Editing an antibody against a bacterial cupin

The starting design is an antibody Fv, a pair of heavy-chain and light-chain variable domains: VH: QITLKESGPTLVKPTQTLTLTCTVSGFSLDIYLVHWIRQPPGKALEWLGVIWLNGGTGYNAAFMSRLTITKDNSKNQVVLTMNNMDPVDTATYYCARYTKGMDPNSYWGQGTLVTVSS VL: DIQMTQSPSSLSASVGDRVTITCKASQDIDDRLAWYQQKPGKAPKLLIYDAKNLQTGVPDRFSGSGYGTDFTFTISSLQPEDIATYFCQQLKSYPYTFGQGTKLEIK

Its target is a bacterial cupin: MVRAEELRWEDCSAALPRGPKCATLEGDRTVANVPFTYRLKIPDGYHIPPHVHPADGHLTVITGTLNIGWGDKFDVKATKPMPAGSFIVIPRGARHFYWTQGETIVQSHGIGPWGVTYVNPADDPRKR

Modelled complex:
Amino acid sequence: MVRAEELRWEDCSAALPRGPKCATLEGDRTVANVPFTYRLKIPDGYHIPPHVHPADGHLTVITGTLNIGWGDKFDVKATKPMPAGSFIVIPRGARHFYWTQGETIVQSHGIGPWGVTYVNPADDPRKR
Amino acid sequence: QITLKESGPTLVKPTQTLTLTCTVSGFSLDIYLVHWIRQPPGKALEWLGVIWLNGGTGYNAAFMSRLTITKDNSKNQVVLTMNNMDPVDTATYYCARYTKGMDPNSYWGQGTLVTVSS
Amino acid sequence: DIQMTQSPSSLSASVGDRVTITCKASQDIDDRLAWYQQKPGKAPKLLIYDAKNLQTGVPDRFSGSGYGTDFTFTISSLQPEDIATYFCQQLKSYPYTFGQGTKLEIK
């Protein structure tokens, strides 16, 4: 059992542009065939360019609003809002992007391995 | 080079409407937010509001009845409109881009002093 | 609205001194706090973001700490160019409120 006040927030991995904090609830998302659950605390006005994941992502919005869109190019007009309480499954390999209104906390659940591959390699913060 | 610059009238009479334009360069309003902040002389800074990527706005409740923020991405402009100006609204007005993502810096315009008096 | 109570309101110190300024938030803001330096007639300059992270190009004599409601800003060895007003801003929820500032002078 993990109460919200017990979450240990740390900088998210270098796979994401700097800003979000991450807190693990269960598992290790780098390990194959192991369930994982973690939360992201995402700053207001944050965006991430088009990317894919190697596994299905089950996202629940806890606070704030996550605006999500699909495709190869970041386009605000192609996004749909996910306010607090919203849920989505992002299929493995689906090209998506998002941006936030207000500080936004999301919970992500899936079966590892987890990761981020950018549609445009130049968008990868690890290659800096 | 990233810049923001506020422009508009420096003197406004009580009850008039203030319109200030923030002109940005070196970044896209399609992916960065812009905020408005003011500083009355000798006093603390006051956050006024923000315009999000989709043109939606978040306002400080103390000002929201007379405050409008709009933008035109093709002109690189963010516009502050404040109705019913009063001498207490005399302040230096700033537009700013806060820290986001890969660029940890915050960028502020130089500010423009707006005086409200008869 | 989240109130930011900053202390002291003014401070006089000698070159080389350790200087400490505090901000207290009226509600939990996690680490969503920025520290700024403002010189007369100039826009604020960001020094510290997310409570503890030093902005690029800022000397390492500046530091910040805290989480929740109580935050501390420190200059480890005061330099003449550090004369300014310093203030905090919470970035947890709108309105993004500021502390009233601390005027720092060299004696």
């Amino acid at each position: 059992m993990v109460r919200a006040e017990e979450l240990r927030w740390e900088d998210c991995s270098a796979a994401l542009p700097r800003g979000p904090k991450c807190a693990t609830l269960e598992g290790d998302r780098t390990v194959a065939n192991v369930p994982f659950t973690y939360r992201l605390k995402i700053p207001d006005g944050y965006h991430i360019p088009p990317h894919v994941h190697p596994a299905d992502g089950h996202l629940t919005v806890i606070t704030g609003t996550l605006n999500i869109g699909w495709g190869d190019k970041f386009d605000v007009k192609a996004t749909k809002p996910m306010p607090a309480g919203s849920f989505i499954v992002i299929p493995r390999g689906a090209r998506h992007f998002y941006w936030t209104q207000g500080e936004t906390i999301v919970q992500s659940h899936g079966i590892g391995p987890w990761g981020v591959t950018y549609v445009n390699p130049a968008d990868d913060p690890r290659k800096r | 080079q990233i810049t923001l610059k506020e422009s508009g009238p420096t003197l406004v009479k009580p009850t008039q409407t203030l319109t200030l334009t923030c002109t940005v360069s070196g970044f896209s309003l399609d992916i960065y937010l812009v905020h408005w902040i003011r500083q009355p002389p000798g006093k603390a800074l006051e956050w006024l509001g923000v315009i999000w990527l989709n043109g939606g706005t978040g306002y400080n409740a103390a000002f929201m009845s007379r405050l409008t923020i709009t933008k035109d991405n093709s002109k690189n402009q963010v516009v502050l409109t404040m109705n019913n100006m009063d001498p207490v609204d005399t302040a230096t007005y700033y537009c700013a881009r806060y820290t986001k993502g890969m660029d940890p810096n915050s960028y502020w315009g130089q500010g423009t002093l707006v005086t409200v008096s008869s | 609205d989240i109130q930011m109570t900053q202390s002291p309101s003014s401070l006089s110190a000698s070159v080389g001194d350790r200087v400490t300024i505090t901000c207290k938030a009226s509600q939990d803001i996690d680490d969503r706090l920025a520290w700024y330096q403002q010189k007369p007639g100039k826009a604020p300059k960001l020094l510290i973001y997310d409570a503890k992270n030093l902005q690029t190009g800022v000397p390492d004599r500046f530091s910040g700490s805290g989480y929740g409601t109580d935050f501390t800003f420190t200059i480890s060895s005061l330099q003449p160019e550090d004369i300014a007003t310093y203030f905090c801003q919470q970035l947890k929820s709108y309105p993004y409120t500021f502390g009233q500032g601390t005027k720092l002078e060299i004696k």

All structures and binding changes described here are computed, not measured. Residues are numbered sequentially along each chain, without a standard antibody scheme.

The design sits across several target strands and loops. Heavy-chain Trp52, Leu53 and Asn54, in the CDR-H2 loop, gather around target Trp99, while CDR-H3 reaches target Arg18, Pro125 and the stretch from Gly45 to His47. Target Asp44 takes hydrogen bonds from heavy-chain Trp52 and light-chain Tyr94 and Tyr96. The light chain also forms salt bridges with target Lys21, Lys41 and Glu103. This is the first working design, and edits are carried forward only when they improve the prediction.

1. Heavy-chain Asn54 to Ser and Pro104 to Trp replace residues that rest against target Trp99 and Arg18, respectively. The variant's predicted affinity is far lower than the working design's. No reliable pose emerges, so neither the shorter serine nor the bulky tryptophan can be singled out.

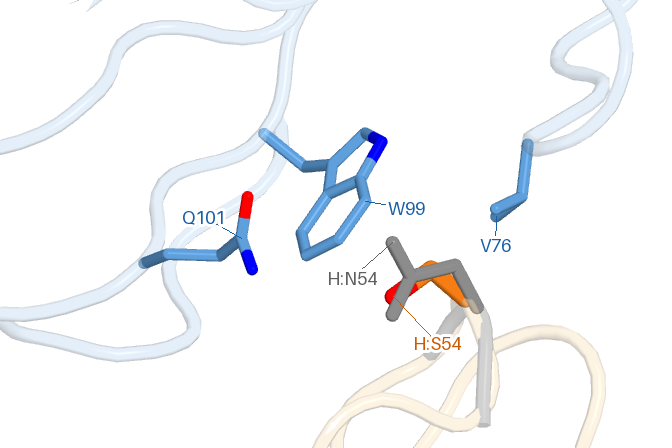
Heavy-chain Asn54 to Ser, with the old side chain gray, the new one orange, and target Val76, Trp99 and Gln101 blue. In every panel, a dashed line is a polar contact in that particular model; the text follows the consensus of the predictions, so the two can differ.

2. Heavy-chain Ile31 to Glu puts a charge where isoleucine touches target His47 and Phe74. Computed binding strength seems about level with the working design's, so Ile31 stays. Glutamate keeps the His47 contact and adds a backbone hydrogen bond to it, which may offset losing Phe74.

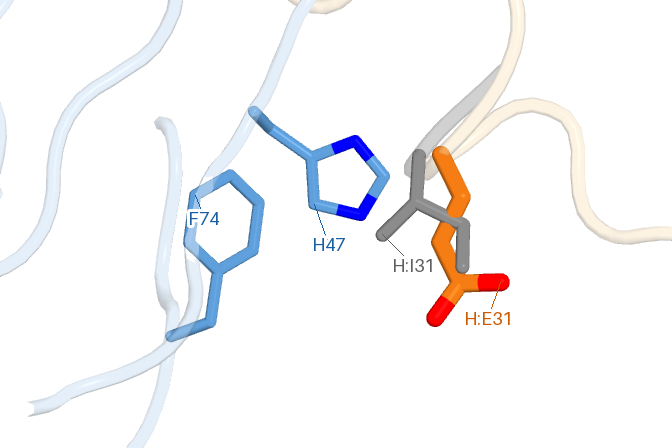
Heavy-chain Ile31 to Glu beside target His47 and Phe74.

3. Heavy-chain Asn54 to Val changes a neighbor of target Trp99, this time alone. The edit is predicted to weaken binding greatly. The variant cannot be placed with confidence, but the result suggests that this loop depends on asparagine's polar amide or on a backbone shape that branched valine adopts poorly.

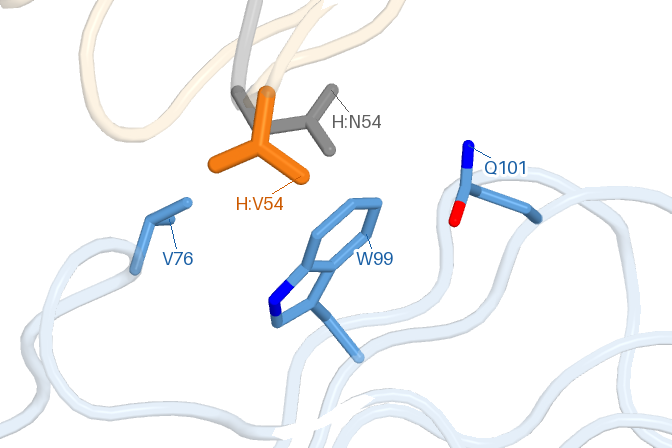
Heavy-chain Asn54 to Val near target Val76, Trp99 and Gln101.

4. Heavy-chain Trp52 to Glu comes with heavy-chain Asp103 to Gln. The tryptophan hydrogen-bonds to target Asp44 and lies against Trp99 and Gln101, while the aspartate has no lasting target contact. The modelled interface binds far worse, and its geometry is uncertain. Trading a large ring for a negative charge beside Asp44 is a plausible cause, though the edits are not separated.

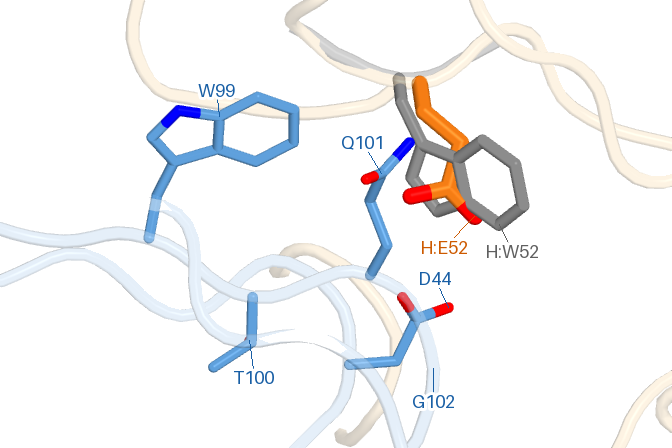
Heavy-chain Trp52 to Glu, laid onto the earlier pose, with target Asp44, Trp99 and Gln101.

5. Light-chain Tyr94 to Arg replaces a residue that touches and hydrogen-bonds to target Asp44. Predicted affinity is higher, and this becomes the working design. Arginine forms a salt bridge with Asp44, and that charge pairing probably explains the gain. Elsewhere, light-chain Arg32 gives up its salt bridge with target Glu103, bonds to the backbone of Gly19 and approaches the like-charged Lys21. Light-chain Asp31 also ends up near target Asp11.

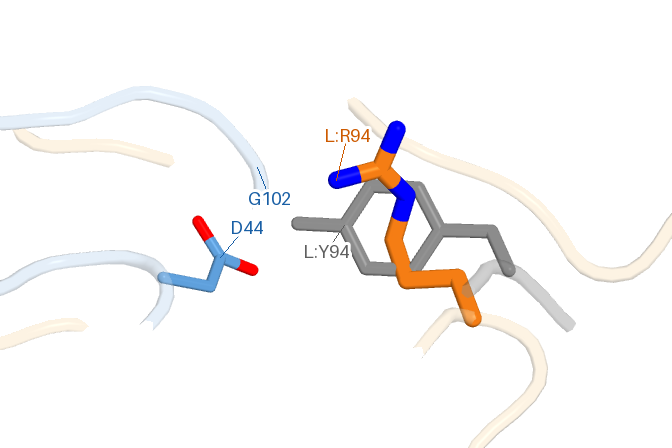
Light-chain Tyr94 to Arg with target Asp44 and Gly102.

6. Light-chain Asp30 to Asn neutralizes a residue that pairs with target Lys41 but lies near the negative Glu103. Predicted binding strength falls far below the working design's. With no dependable pose, the reason is tentative: attraction to Lys41 may matter more than repulsion from Glu103.

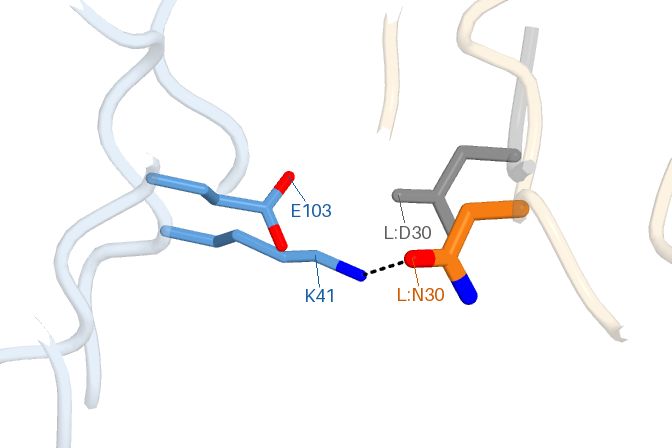
Light-chain Asp30 to Asn near target Lys41 and Glu103.

7. Light-chain Arg32 to Lys keeps the charge of a residue that bonds to the target Gly19 backbone, touches Pro43 and sits near Lys21. The edit sharply weakens computed binding and leaves the pose unresolved. Charge alone appears insufficient, perhaps because lysine lacks arginine's reach and flat hydrogen-bonding tip.

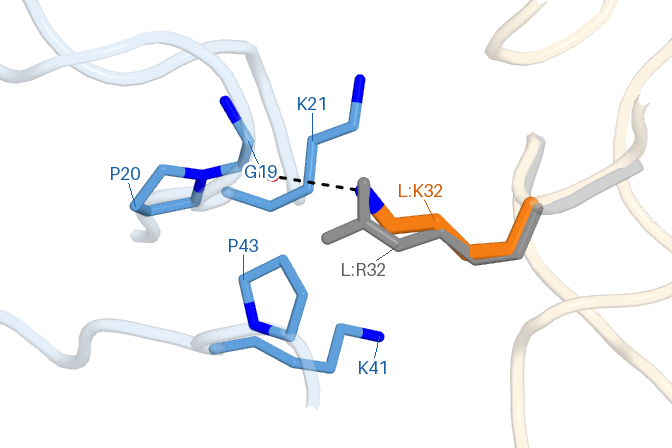
Light-chain Arg32 to Lys with target Gly19, Lys21 and Pro43.

8. Heavy-chain Asn54 to His and light-chain Asp31 to Tyr act on separate patches. The asparagine touches target Trp99, and the aspartate bridges to target Lys21 close to Asp11. This interface is predicted to bind far worse, and no trustworthy structure shows why. Losing the salt bridge, placing a ring beside Trp99, or both could be responsible.

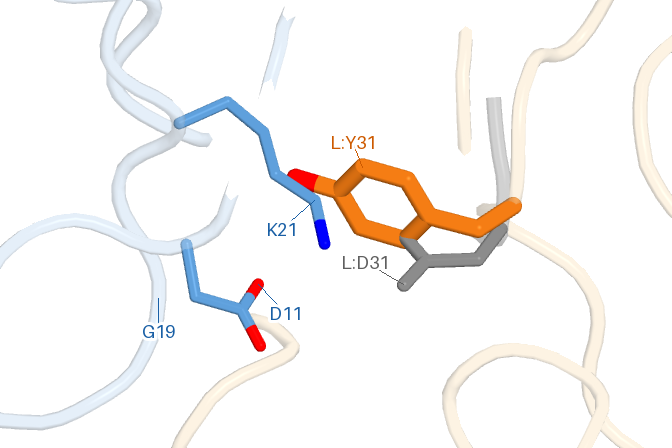
Light-chain Asp31 to Tyr, laid onto the earlier pose, with target Asp11, Gly19 and Lys21.

9. Light-chain Tyr96 to Val shortens a residue that hydrogen-bonds to target Asp44. Expected affinity is lower than the working design's. Valine makes no consistent target contact, although heavy-chain Met102 picks up target Pro17. Removing the large ring, with nothing nearby to compensate, may leave Asp44 less well enclosed.

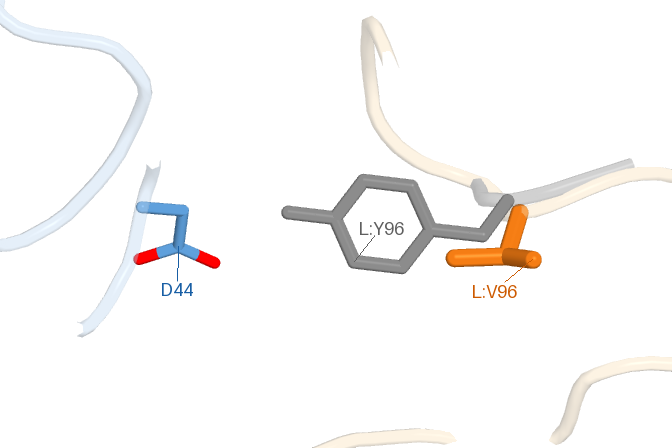
Light-chain Tyr96 to Val with target Asp44.

10. Light-chain Asp50 to Glu lengthens a residue that, in the working design, forms a salt bridge with target Arg18. Modelled binding strength seems about the same, and Asp50 stays. The bridge persists and heavy-chain Met102 gains contact with target Pro17. Flexible Arg18 can probably accommodate either acid.

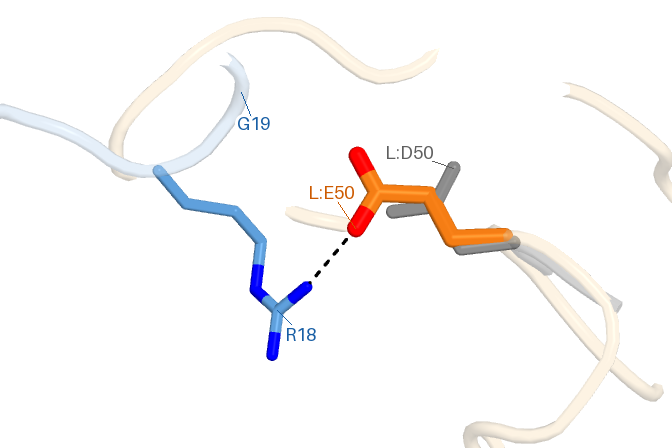
Light-chain Asp50 to Glu beside target Arg18 and Gly19.

11. Heavy-chain Asn54 to Ile and Gly101 to Ile alter, respectively, a contact with target Trp99 and a glancing approach to target Pro17 and Arg18. Together they greatly weaken predicted binding, and no clear pose results. Isoleucine is branched like the valine tried at position 54, and it could also crowd the space around the glycine, so either edit may contribute.

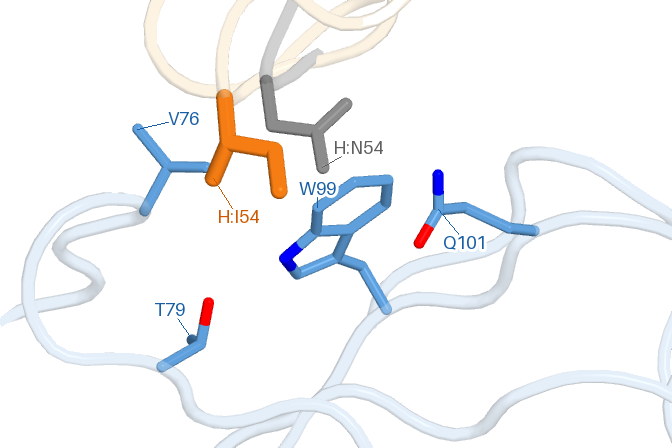
Heavy-chain Asn54 to Ile near target Val76, Trp99 and Gln101.

12. Heavy-chain Pro104 to Glu is paired with light-chain Tyr96 to Arg. The proline now only grazes target Arg18, and the tyrosine hydrogen-bonds to target Asp44. The computed interface binds worse. Yet glutamate forms a salt bridge with Arg18, arginine forms one with Asp44, and new hydrogen bonds reach target His47 and Arg18. Heavy-chain Met102 does lose target Arg128, but the contacts do not readily explain the decline.

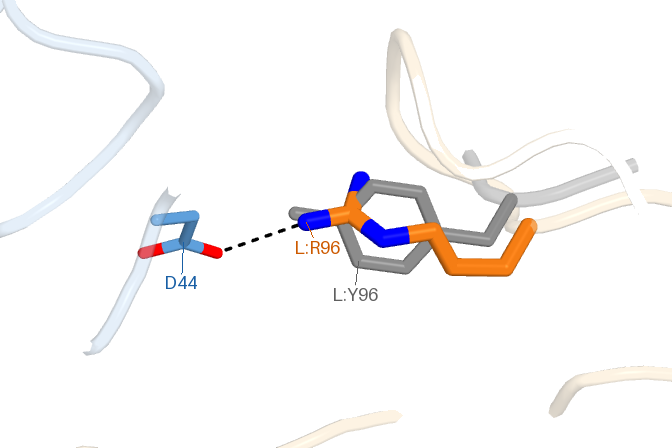
Light-chain Tyr96 to Arg with target Asp44.

13. Heavy-chain Lys100 to Phe replaces a side chain that runs along target Gly45, Tyr46 and His47 and bonds to the Gly45 backbone. Predicted affinity rises, and the edit joins light-chain Arg94 in the working design. The ring settles against target Gly19 and Pro43 instead. Heavy-chain Thr99 and Gly101 gain backbone hydrogen bonds with target Arg18, and heavy-chain Tyr32 meets His47. Both nonpolar packing and a better-seated CDR-H3 may contribute.

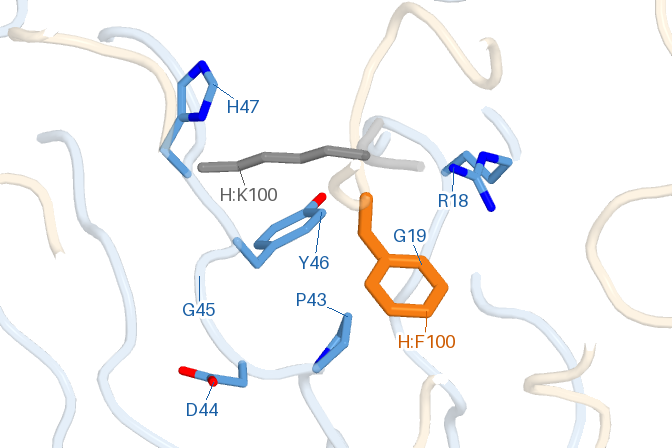
Heavy-chain Lys100 to Phe with target Arg18, Gly19, Pro43, Gly45 and His47.

14. Light-chain Tyr96 to Phe removes the hydroxyl that bonds to target Asp44. The interface is predicted to bind about as well as before, so the edit is not kept. Phenylalanine rests against Asp44, which suggests that valine's deficit came more from the missing ring than from the missing hydrogen bond.

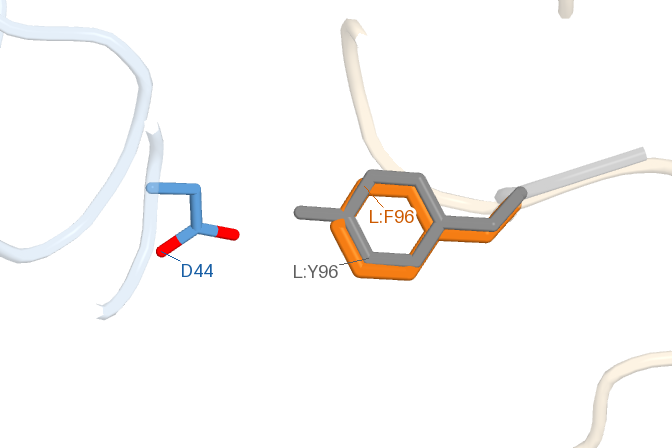
Light-chain Tyr96 to Phe with target Asp44.

15. Light-chain Arg32 to Leu puts a nonpolar group where arginine bonds to the target Gly19 backbone and lies against Lys21 and Pro43. Computed binding strength is far lower than for the working design. Leucine merely brushes target Glu103, while heavy-chain Met102 gains target Asp123. The lost contacts apparently outweigh any relief from repulsion by Lys21.

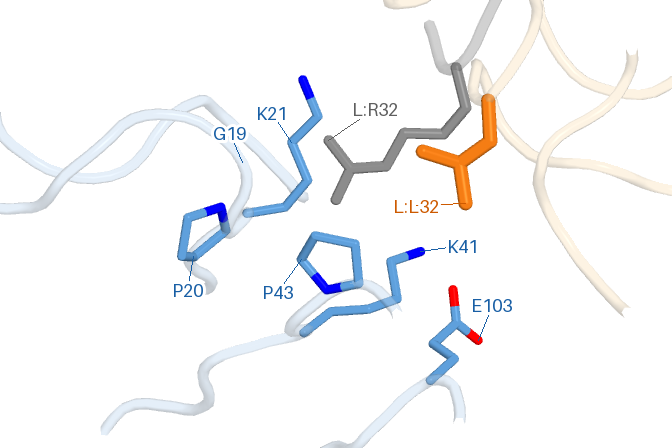
Light-chain Arg32 to Leu with target Gly19, Lys21, Pro43 and Glu103.

16. Heavy-chain Leu33 to Gln comes with light-chain Tyr96 to Asn. The leucine touches target Gly45, and the tyrosine hydrogen-bonds to target Asp44. The pair strengthens predicted binding, and both edits enter the working design. Glutamine now hydrogen-bonds to Asp44, while asparagine has no stable target contact. The new heavy-chain partner may compensate for the lost tyrosine, but neither edit is tested alone.

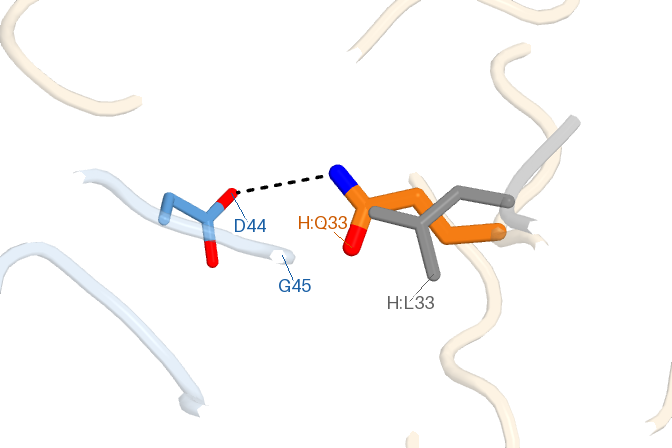
Heavy-chain Leu33 to Gln beside target Asp44 and Gly45.

17. Light-chain Arg32 to Met places a long, neutral side chain at arginine's contacts with target Gly19, Lys21 and Pro43. Modelled affinity is lower than the working design's. Methionine only skims Gly19, Pro43 and Glu103, and heavy-chain Gly101 loses a backbone hydrogen bond to target Arg18. As with lysine and leucine, the likely missing feature is arginine's guanidinium tip.

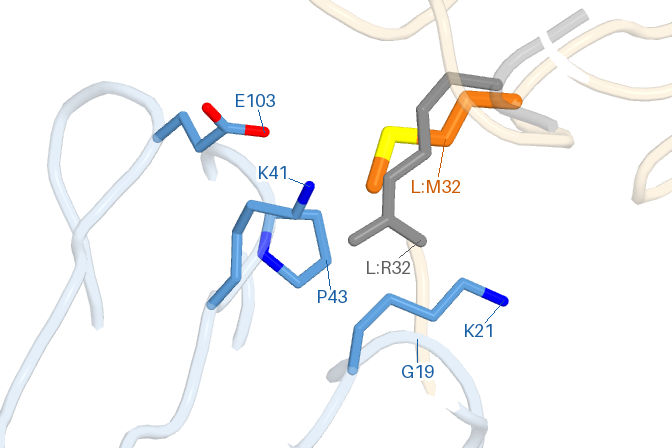
Light-chain Arg32 to Met with target Gly19, Lys21, Pro43 and Glu103.

Design 16 is the best overall and is predicted to bind far better than the start. It carries heavy-chain Leu33 to Gln and Lys100 to Phe, with light-chain Tyr94 to Arg and Tyr96 to Asn.

Its sequence is: VH: QITLKESGPTLVKPTQTLTLTCTVSGFSLDIYQVHWIRQPPGKALEWLGVIWLNGGTGYNAAFMSRLTITKDNSKNQVVLTMNNMDPVDTATYYCARYTFGMDPNSYWGQGTLVTVSS VL: DIQMTQSPSSLSASVGDRVTITCKASQDIDDRLAWYQQKPGKAPKLLIYDAKNLQTGVPDRFSGSGYGTDFTFTISSLQPEDIATYFCQQLKSRPNTFGQGTKLEIK

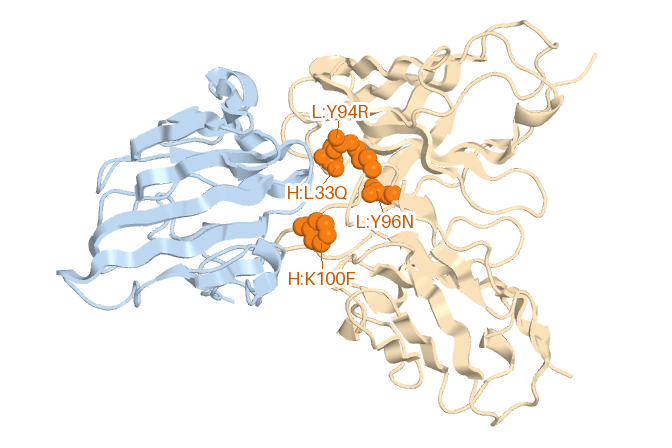
The whole final complex, with the target pale blue, the binder pale orange, and side chains that differ from the start as orange spheres.

Against this cupin, the predictions favor surrounding target Asp44 with a positive charge and hydrogen-bond donors, supplied here by light-chain Arg94 and heavy-chain Trp52 and Gln33. Light-chain position 96 accepts tyrosine or phenylalanine, and a smaller residue there fares well only in the design pairing Asn96 with heavy-chain Gln33. At heavy-chain position 100, the predictions prefer an aromatic ring against target Gly19 and Pro43, with the neighboring backbone bonded to target Arg18.

They also favor keeping heavy-chain Asn54 beside target Trp99, light-chain Arg32 at the target Gly19 backbone, and an acid at light-chain position 30 facing target Lys41. Either acid serves at light-chain position 50, opposite target Arg18. The case for keeping heavy-chain Trp52 and Gly101 and light-chain Asp31 is less certain, since each is changed only alongside another edit.

The changes to avoid are replacing heavy-chain Asn54, neutralizing light-chain Asp30, and substituting light-chain Arg32, even with lysine. Extra salt bridges are no guarantee either: the design that adds them to target Arg18 and Asp44 together is predicted to bind worse.